Side-chain changes in a nanobody against a tetratricopeptide repeat protein

The nanobody covers a patch of helices and connecting loops near the N-terminus of its target, a tetratricopeptide repeat protein from Nitrospirota. The surface mixes nonpolar side chains with charges of both signs.

Target sequence: MPNPRIEPLKKVLAIDPNDDVAWFGLGKAYMDDGNFEEAAKSLRQCVTVKPTYSAAYFALAQSLQKLNRLDECRTVCATGIDVSTKNGDAMVTKNLETLKLALGS

Starting nanobody: QVQLVESGGGLVQAGGSLRLSCAASGFTSRDIFIHWYRQAPGKEREWVAAILIYRGFTHYADSVKGRFTISRDNAKNTVYLQMNSLKPEDTAVYYCNVQSIFSSSDDPSYWGQGTQVTVSS

In silico complex, binder last:
Amino acid sequence: MPNPRIEPLKKVLAIDPNDDVAWFGLGKAYMDDGNFEEAAKSLRQCVTVKPTYSAAYFALAQSLQKLNRLDECRTVCATGIDVSTKNGDAMVTKNLETLKLALGS
Amino acid sequence: QVQLVESGGGLVQAGGSLRLSCAASGFTSRDIFIHWYRQAPGKEREWVAAILIYRGFTHYADSVKGRFTISRDNAKNTVYLQMNSLKPEDTAVYYCNVQSIFSSSDDPSYWGQGTQVTVSS
Repeated sequence: MPNPRIEPLKKVLAIDPNDDVAWFGLGKAYMDDGNFEEAAKSLRQCVTVKPTYSAAYFALAQSLQKLNRLDECRTVCATGIDVSTKNGDAMVTKNLETLKLALGS
Repeated sequence: QVQLVESGGGLVQAGGSLRLSCAASGFTSRDIFIHWYRQAPGKEREWVAAILIYRGFTHYADSVKGRFTISRDNAKNTVYLQMNSLKPEDTAVYYCNVQSIFSSSDDPSYWGQGTQVTVSS
């Protein structure tokens, strides 16, 4: 059974494509299904409509890592660390730093 | 904290109707899904229906579409599952589950105790 969150979230976004919460939820639902390509697309939309969405940078970085799109993943980690630090989201900052270190170079 | 209480189950003849309730308390945000799942003896838990609270959007499993309707009463923080045209194969324990839009599959799941629905022929 496909993730039951996907279809209701798509309906929200068809009506309001600027709903950052719905983009984030859709991305998380695609990650749960292992569909990291669609997850990355959704999470990129999330940070496009709300550039200060700390948690979305981490989820996007995780999805890019799964897709082996490592240069993009490093860029997203760098941006996400800056955003999450400014927001005081220490756990997100730590998670992004850990992921960045795991990528090497 | 968050509590989920299902009610409204019972014994009903095939073709009959029941309305299940899921009372959800302890939430401060409408950025949540409320799901209904069911589990028949010896089977895996099966997803039935979902509602996205802040927008009211709904989605149904094919096996119940057209027969079941999920709805909400925001004043009571309660979600209902109206089950019409019940069949013996709808016999199961029905559970509601709350899921934040922000959660991942790694987050803990919160389930109620469930309510038994038995449909006799």

Residues are numbered sequentially along each chain, without an antibody numbering scheme, and every change is in the nanobody. All structures and binding outcomes here are predictions, not measurements. Each mutant is made from the best design so far and compared with it.

Problem 1. Nanobody F33, in CDR1, rests against the target's R5, P8 and L9. What does F33Y do? Solution. Predicted affinity is much lower, and the mutant cannot be placed reliably on the target. Tyrosine adds only a hydroxyl, which suggests that this largely nonpolar spot lacks room or a partner for it.

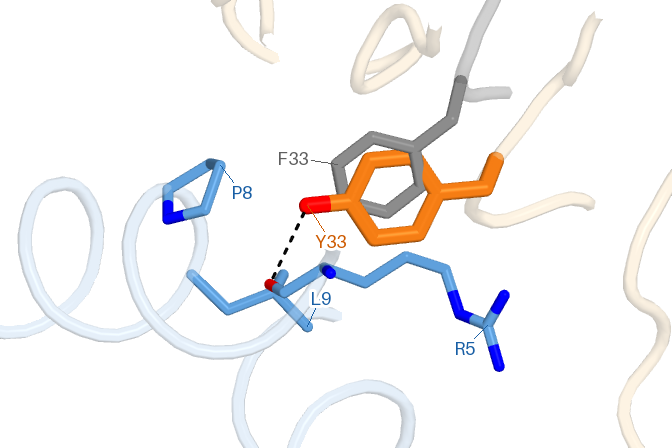
F33Y beside target R5, P8 and L9, with the old side chain gray, the new one orange and target residues blue. Only one of the repeated predictions is pictured each time, with dashes for its possible hydrogen bonds; the text counts only contacts that most of the models share.

Problem 2. How does F33M fare against the same target residues, R5, P8 and L9? Solution. Predicted binding is essentially unchanged, so F33 stays. Methionine keeps R5 and P8, while nanobody L52 takes over target L9. Nanobody F102 also reaches target G25, and S103 hydrogen-bonds to R5. A long, flexible, nonpolar chain can apparently stand in for the ring.

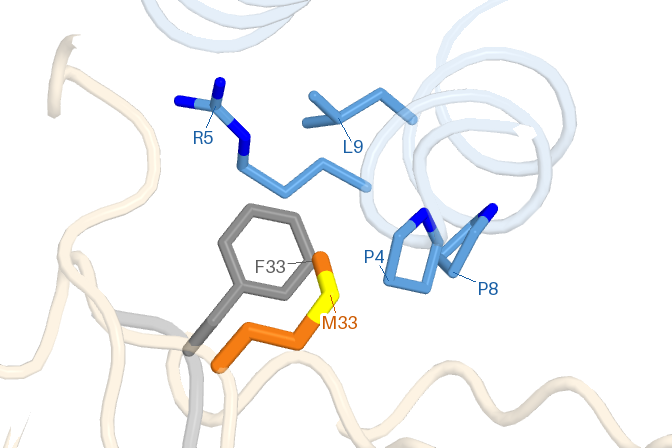
F33M with target P4, R5, P8 and L9.

Problem 3. In CDR3, S103 and S104 only graze the target's R5 and D32, respectively. What follows from S103L with S104A? Solution. The mutant ranks lower and has no dependable bound structure. Leucine's bulk or the loss of a hydroxyl may disturb the loop, but the two changes cannot be separated.

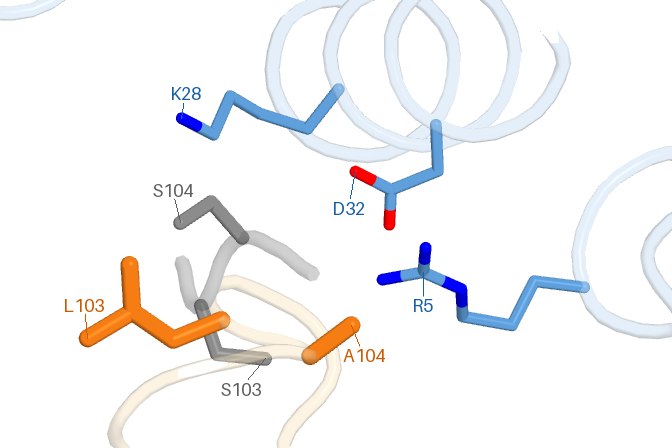
S103L and S104A with target R5, K28 and D32.

Problem 4. What happens when F33V puts valine in place of the ring lying over target R5, P8 and L9? Solution. The predicted effect is strongly negative, and the docking becomes uncertain. Valine is nonpolar like methionine, but is probably too short to fill the space.

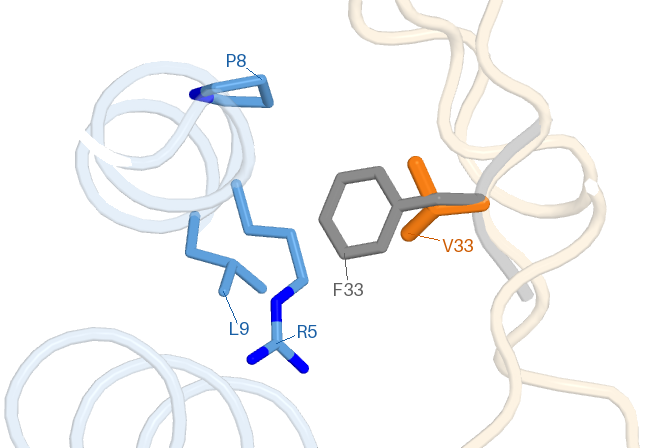
F33V laid onto the earlier design's pose, with target R5, P8 and L9.

Problem 5. Y54, in CDR2, hydrogen-bonds to the target's D19. What is the effect of Y54Q? Solution. The mutant ranks about level and is not kept. Glutamine makes no lasting target contact, while nanobody I101 settles against target L9. The hydrogen bond seems dispensable, or else the new packing offsets its loss.

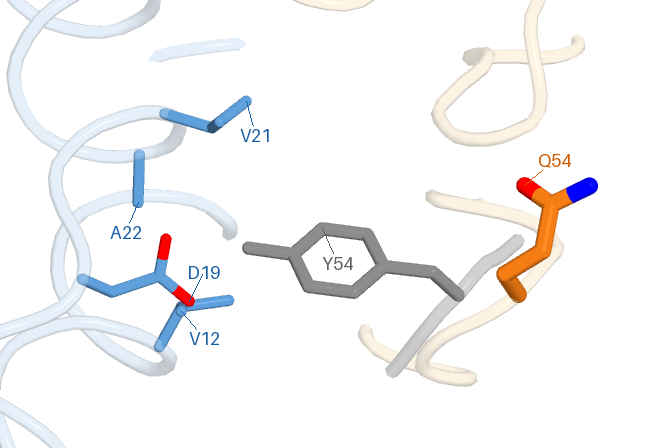
Y54Q with target V12, D19, V21 and A22.

Problem 6. D31 in CDR1 skims the target's V21, and I101 in CDR3 lightly touches R5, V21 and G25. How do D31Y and I101Y fare together? Solution. Predicted affinity hardly moves, and neither is kept. Y31 meets target V21, and Y101 lies against L9, V21 and A22. The backbones of nanobody Y101 and S100 hydrogen-bond to target R5, and L52 reaches P8, but Y54 loses its bond to D19. A busier interface need not rank higher.

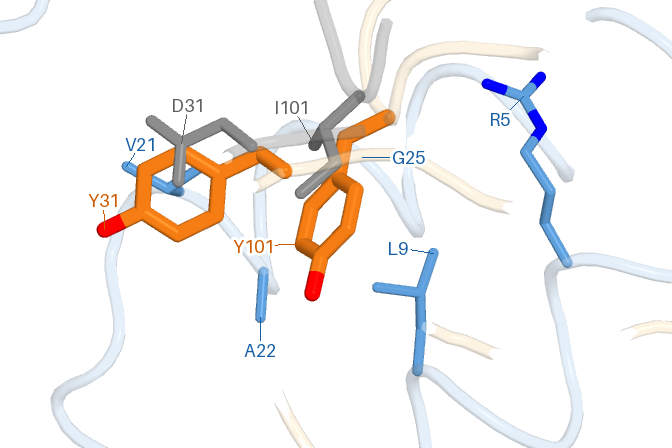
I101Y and D31Y with target R5, L9, V21, A22 and G25.

Problem 7. Q99, in CDR3, leans on the target's R5. What does Q99G do? Solution. Predicted binding is sharply reduced, with no trustworthy placement on the target. Glycine removes the side chain and frees the backbone, so it may both leave R5 unsupported and loosen the loop.

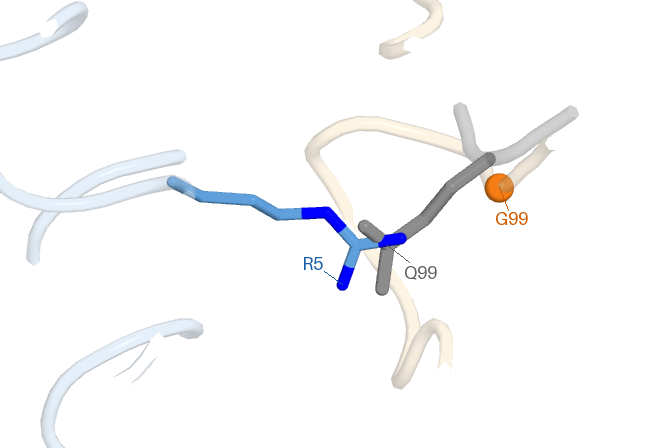
Q99G with target R5.

Problem 8. S105, in CDR3, hydrogen-bonds to the target's D32 through both backbone and side chain. What comes of S105E? Solution. The predicted effect is neutral, and serine stays. Glutamate keeps the backbone bond and lies against D32 despite their like charges. The serine hydroxyl therefore seems to contribute little.

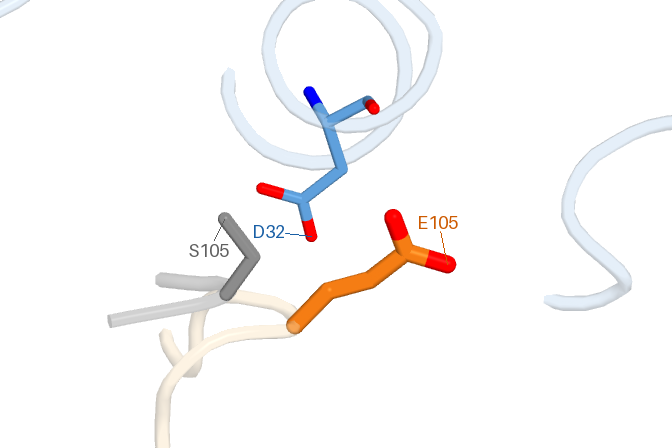
S105E with target D32.

Problem 9. How does Y54E compare with the tyrosine that hydrogen-bonds to target D19? Solution. Predicted binding is about the same, so Y54 remains. Glutamate has no consistent target partner, while nanobody S100 gains a backbone bond to target R5 and I101 meets L9. As with glutamine, contacts elsewhere may compensate.

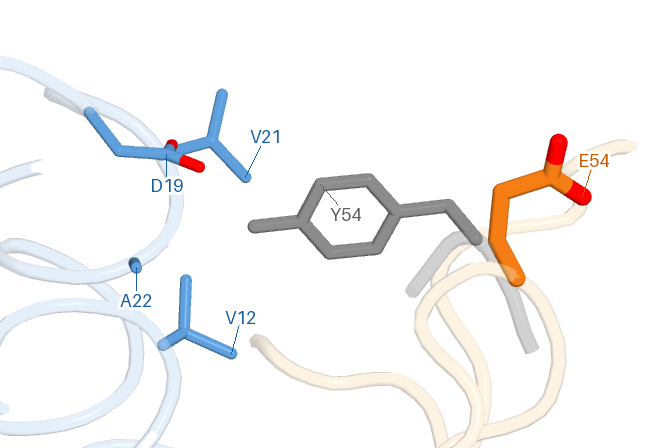
Y54E with target V12, D19, V21 and A22.

Problem 10. S103 makes only glancing contact with the target's R5. What does S103A do? Solution. Predicted affinity is higher, and this mutant becomes the best design so far. The backbone of A103 now hydrogen-bonds to R5. A methyl group cannot make that bond itself, so alanine probably favors a loop shape that presents the backbone to the arginine.

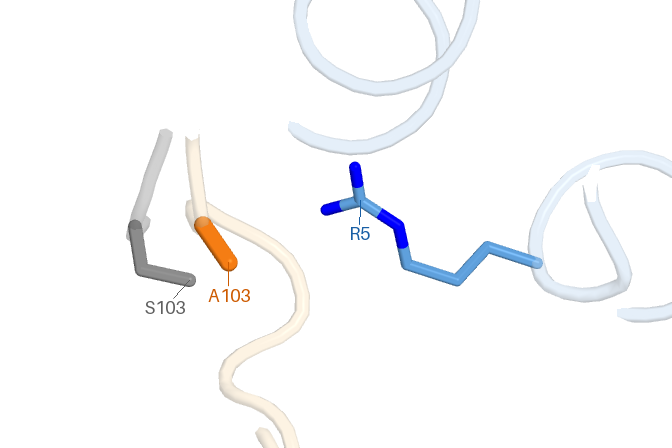
S103A with target R5.

Problem 11. D31 still grazes target V21, while I101 now contacts V21 and hydrogen-bonds to R5 through its backbone. What is the result of D31N with I101V? Solution. Predicted binding is greatly improved, and both changes are carried forward. N31 remains marginal at V21. V101 keeps the R5 bond but leaves V21, which nanobody Y54 now touches. Removing a charge or trimming the loop may ease the fit, but these modest shifts explain little, and neither change can take sole credit.

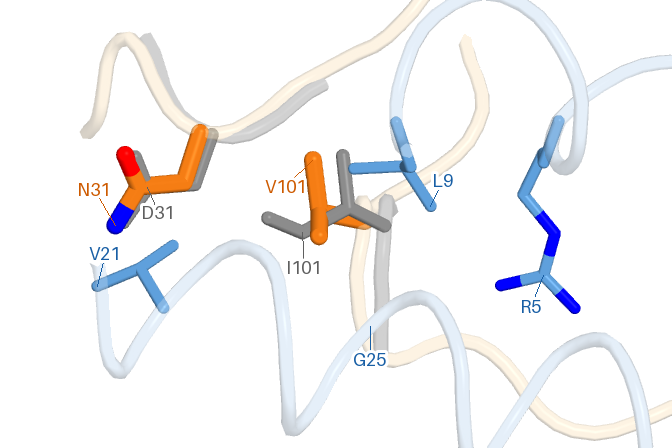
I101V and D31N with target R5, L9, V21 and G25.

Problem 12. The backbone of V101 hydrogen-bonds to the target's R5. What does V101P do? Solution. This mutant ranks far lower, and its bound arrangement is unresolved. Proline restricts backbone angles and lacks an amide hydrogen, so it probably distorts a stretch where isoleucine, tyrosine and valine can all bond to R5.

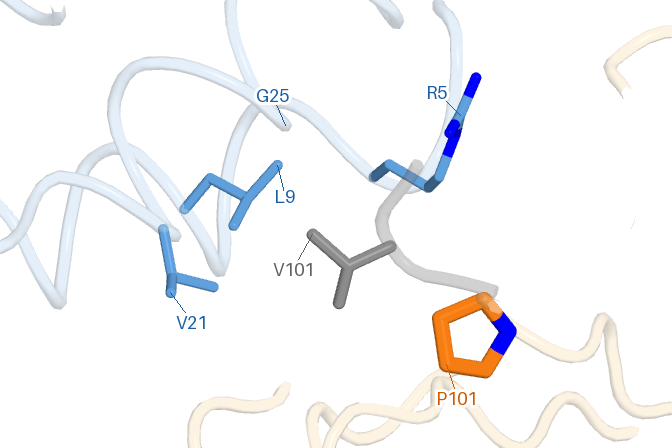
V101P laid onto the earlier design's pose, with target R5, L9, V21 and G25.

Problem 13. F33 still covers target R5, P8 and L9. How does F33V fare now that the nanobody carries N31, V101 and A103? Solution. Predicted affinity is again much lower. Valine reaches only R5, and nanobody H59 loses target P4. Nanobody L52 and V101 move onto target L9, and F102 onto G25, without rescuing it. Methionine kept P8 and was tolerated, so reaching that proline may be what counts.

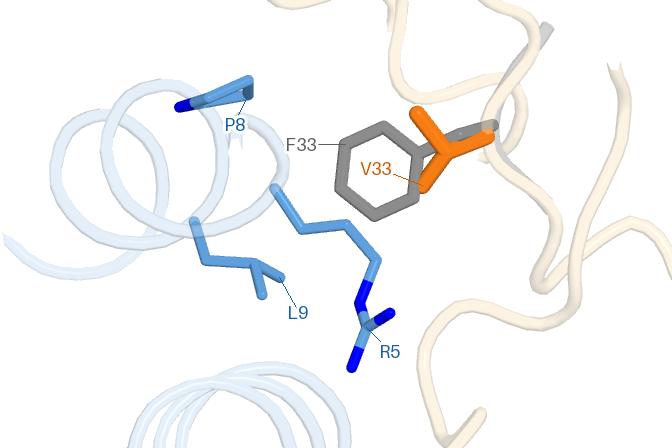
F33V with target R5, P8 and L9.

Problem 14. Q99 lies against target R5, and the A103 backbone bonds to the same arginine. What follows from Q99G with A103G? Solution. The predicted effect is heavily negative. G99 loses steady contact, G103 merely brushes target R5 and D32, and nanobody S105 loses its backbone bond to D32. The glycines plausibly slacken CDR3. Q99G alone was very costly earlier, so the share of A103G is unknown.

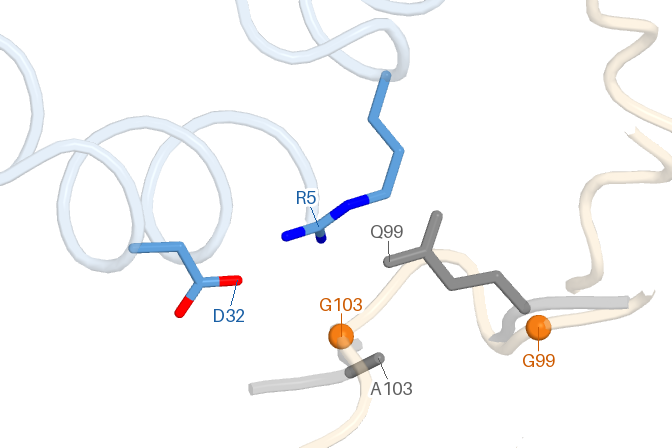
A103G and Q99G with target R5 and D32.

Problem 15. F57, in CDR2, covers the target's P8, K11, V12 and I15, and the S100 backbone hydrogen-bonds to R5. How do F57Y and S100T fare? Solution. The pair ranks much lower. Y57 keeps the same neighbors, but T100 loses the R5 bond and nanobody Y54 leaves target V21. Threonine's branch may shift CDR3, although a cost from tyrosine's hydroxyl cannot be excluded.

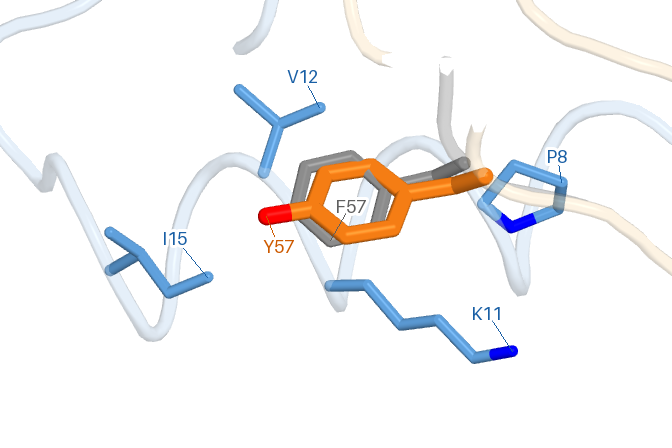
F57Y with target P8, K11, V12 and I15.

Problem 16. S105 now holds target D32 through its backbone alone. What is the effect of S105G? Solution. Predicted binding is practically unchanged, and serine is retained. Glycine makes the same bond, as glutamate did, which suggests that the backbone does the work here.

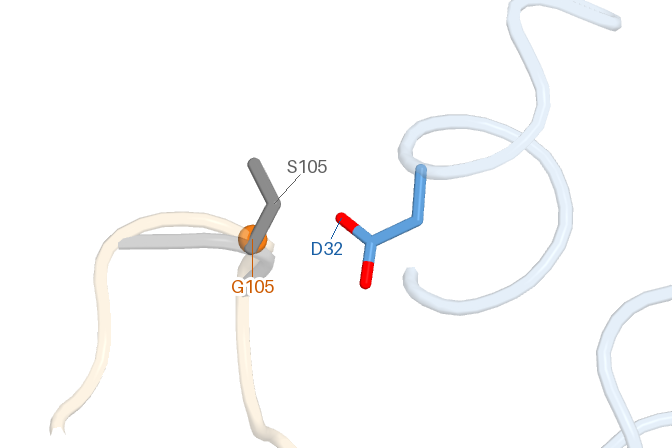
S105G with target D32.

Problem 17. The backbone of T58, in CDR2, hydrogen-bonds to target K11, and that of S105 to D32. What do T58I and S105L do together? Solution. Predicted affinity falls a long way. L105 keeps its bond and rests against D32, whereas I58 has no stable target contact and nanobody H59 loses target P4. The tolerance seen at position 105 casts suspicion on T58I, but neither change is tested alone.

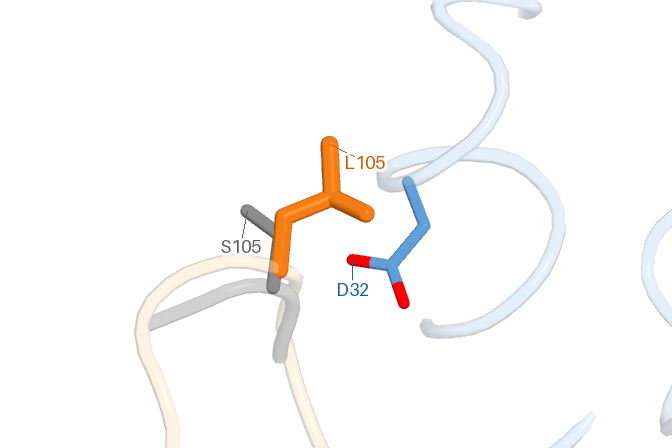
S105L with target D32.

Problem 18. F102, in CDR3, sits against the target's V21 and F24. What does F102V do? Solution. The mutant ranks about the same and is not adopted. Valine keeps F24, while both it and nanobody Y54 lose V21. A smaller nonpolar group appears sufficient here.

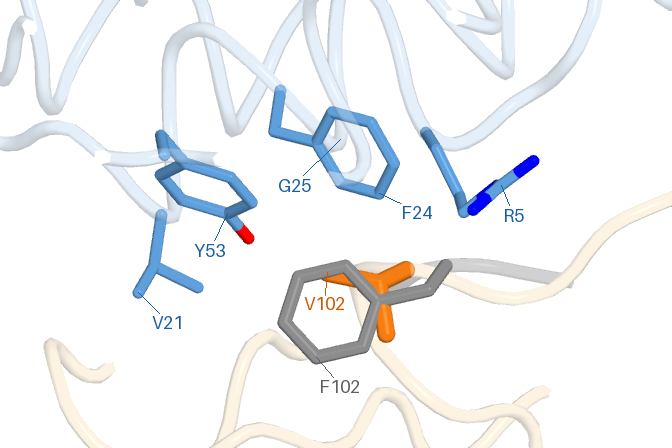
F102V with target R5, V21, F24, G25 and Y53.

Problem 19. Neither G56 in CDR2 nor D106 in CDR3 has a lasting target contact. What comes of G56D with D106G? Solution. Predicted binding is improved, and both changes are kept, although neither new residue engages the target. Nanobody Y54 gains a hydrogen bond to the backbone of target A22, and H59 meets target K11, which also has the like charge of nanobody K65 nearby. Nanobody W47 loses target M1, H59 loses P4, and T58 loses its bond to K11, so that bond is apparently not essential. The benefit is probably indirect, through loop shape or charge, and cannot be assigned to either change.

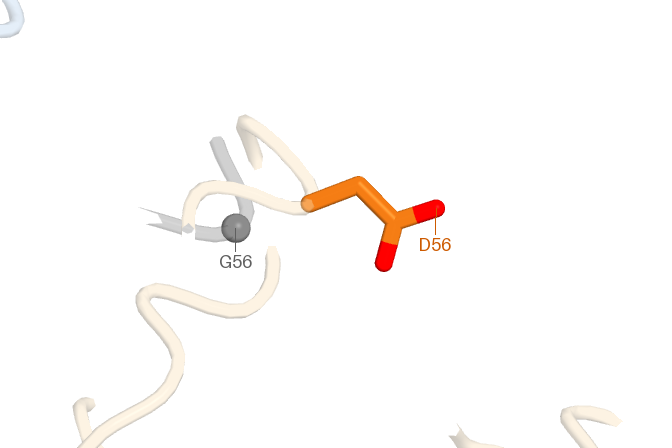
G56D, with no target residue close enough to be drawn.

The best design overall carries D31N, G56D, I101V, S103A and D106G. It ranks far higher than the starting nanobody, and its interface is predicted with confidence.

Final nanobody: QVQLVESGGGLVQAGGSLRLSCAASGFTSRNIFIHWYRQAPGKEREWVAAILIYRDFTHYADSVKGRFTISRDNAKNTVYLQMNSLKPEDTAVYYCNVQSVFASSGDPSYWGQGTQVTVSS

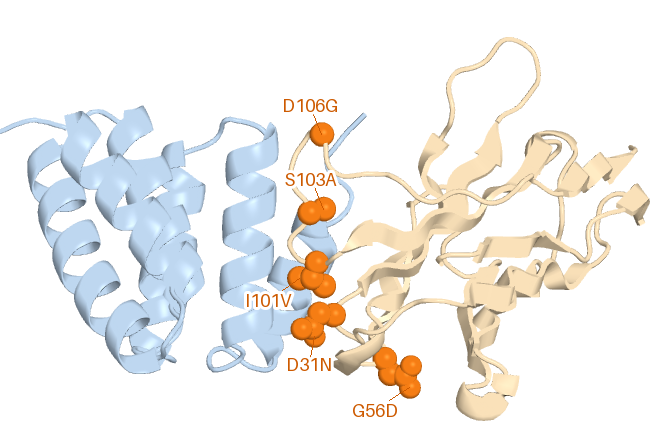
The whole final complex, with the target pale blue, the nanobody pale orange and the side chains that differ from the start as orange spheres.

For this target, the predictions favor a binder built around its R5 and the neighboring P8 and L9. Nanobody position 33 needs a long nonpolar side chain, phenylalanine or methionine. Q99 should stay beside target R5, with CDR3 offering backbone hydrogen bonds to that arginine. Alanine suits position 103, and valine at 101 is favored together with N31. D56 and G106 are likewise supported only as a pair.

In CDR2, F57 covers the target's P8, K11 and V12, and R55 forms salt bridges with D16 and D19, though neither is tested alone. Nanobody positions 54, 102 and 105 look more forgiving: 54 accepts glutamine or glutamate, 102 accepts valine against target F24, and 105 mainly supplies backbone to target D32.

The predictions argue against tyrosine or valine at nanobody position 33, glycine at 99 and proline at 101. They also disfavor the pairs S103L with S104A, F57Y with S100T, and T58I with S105L.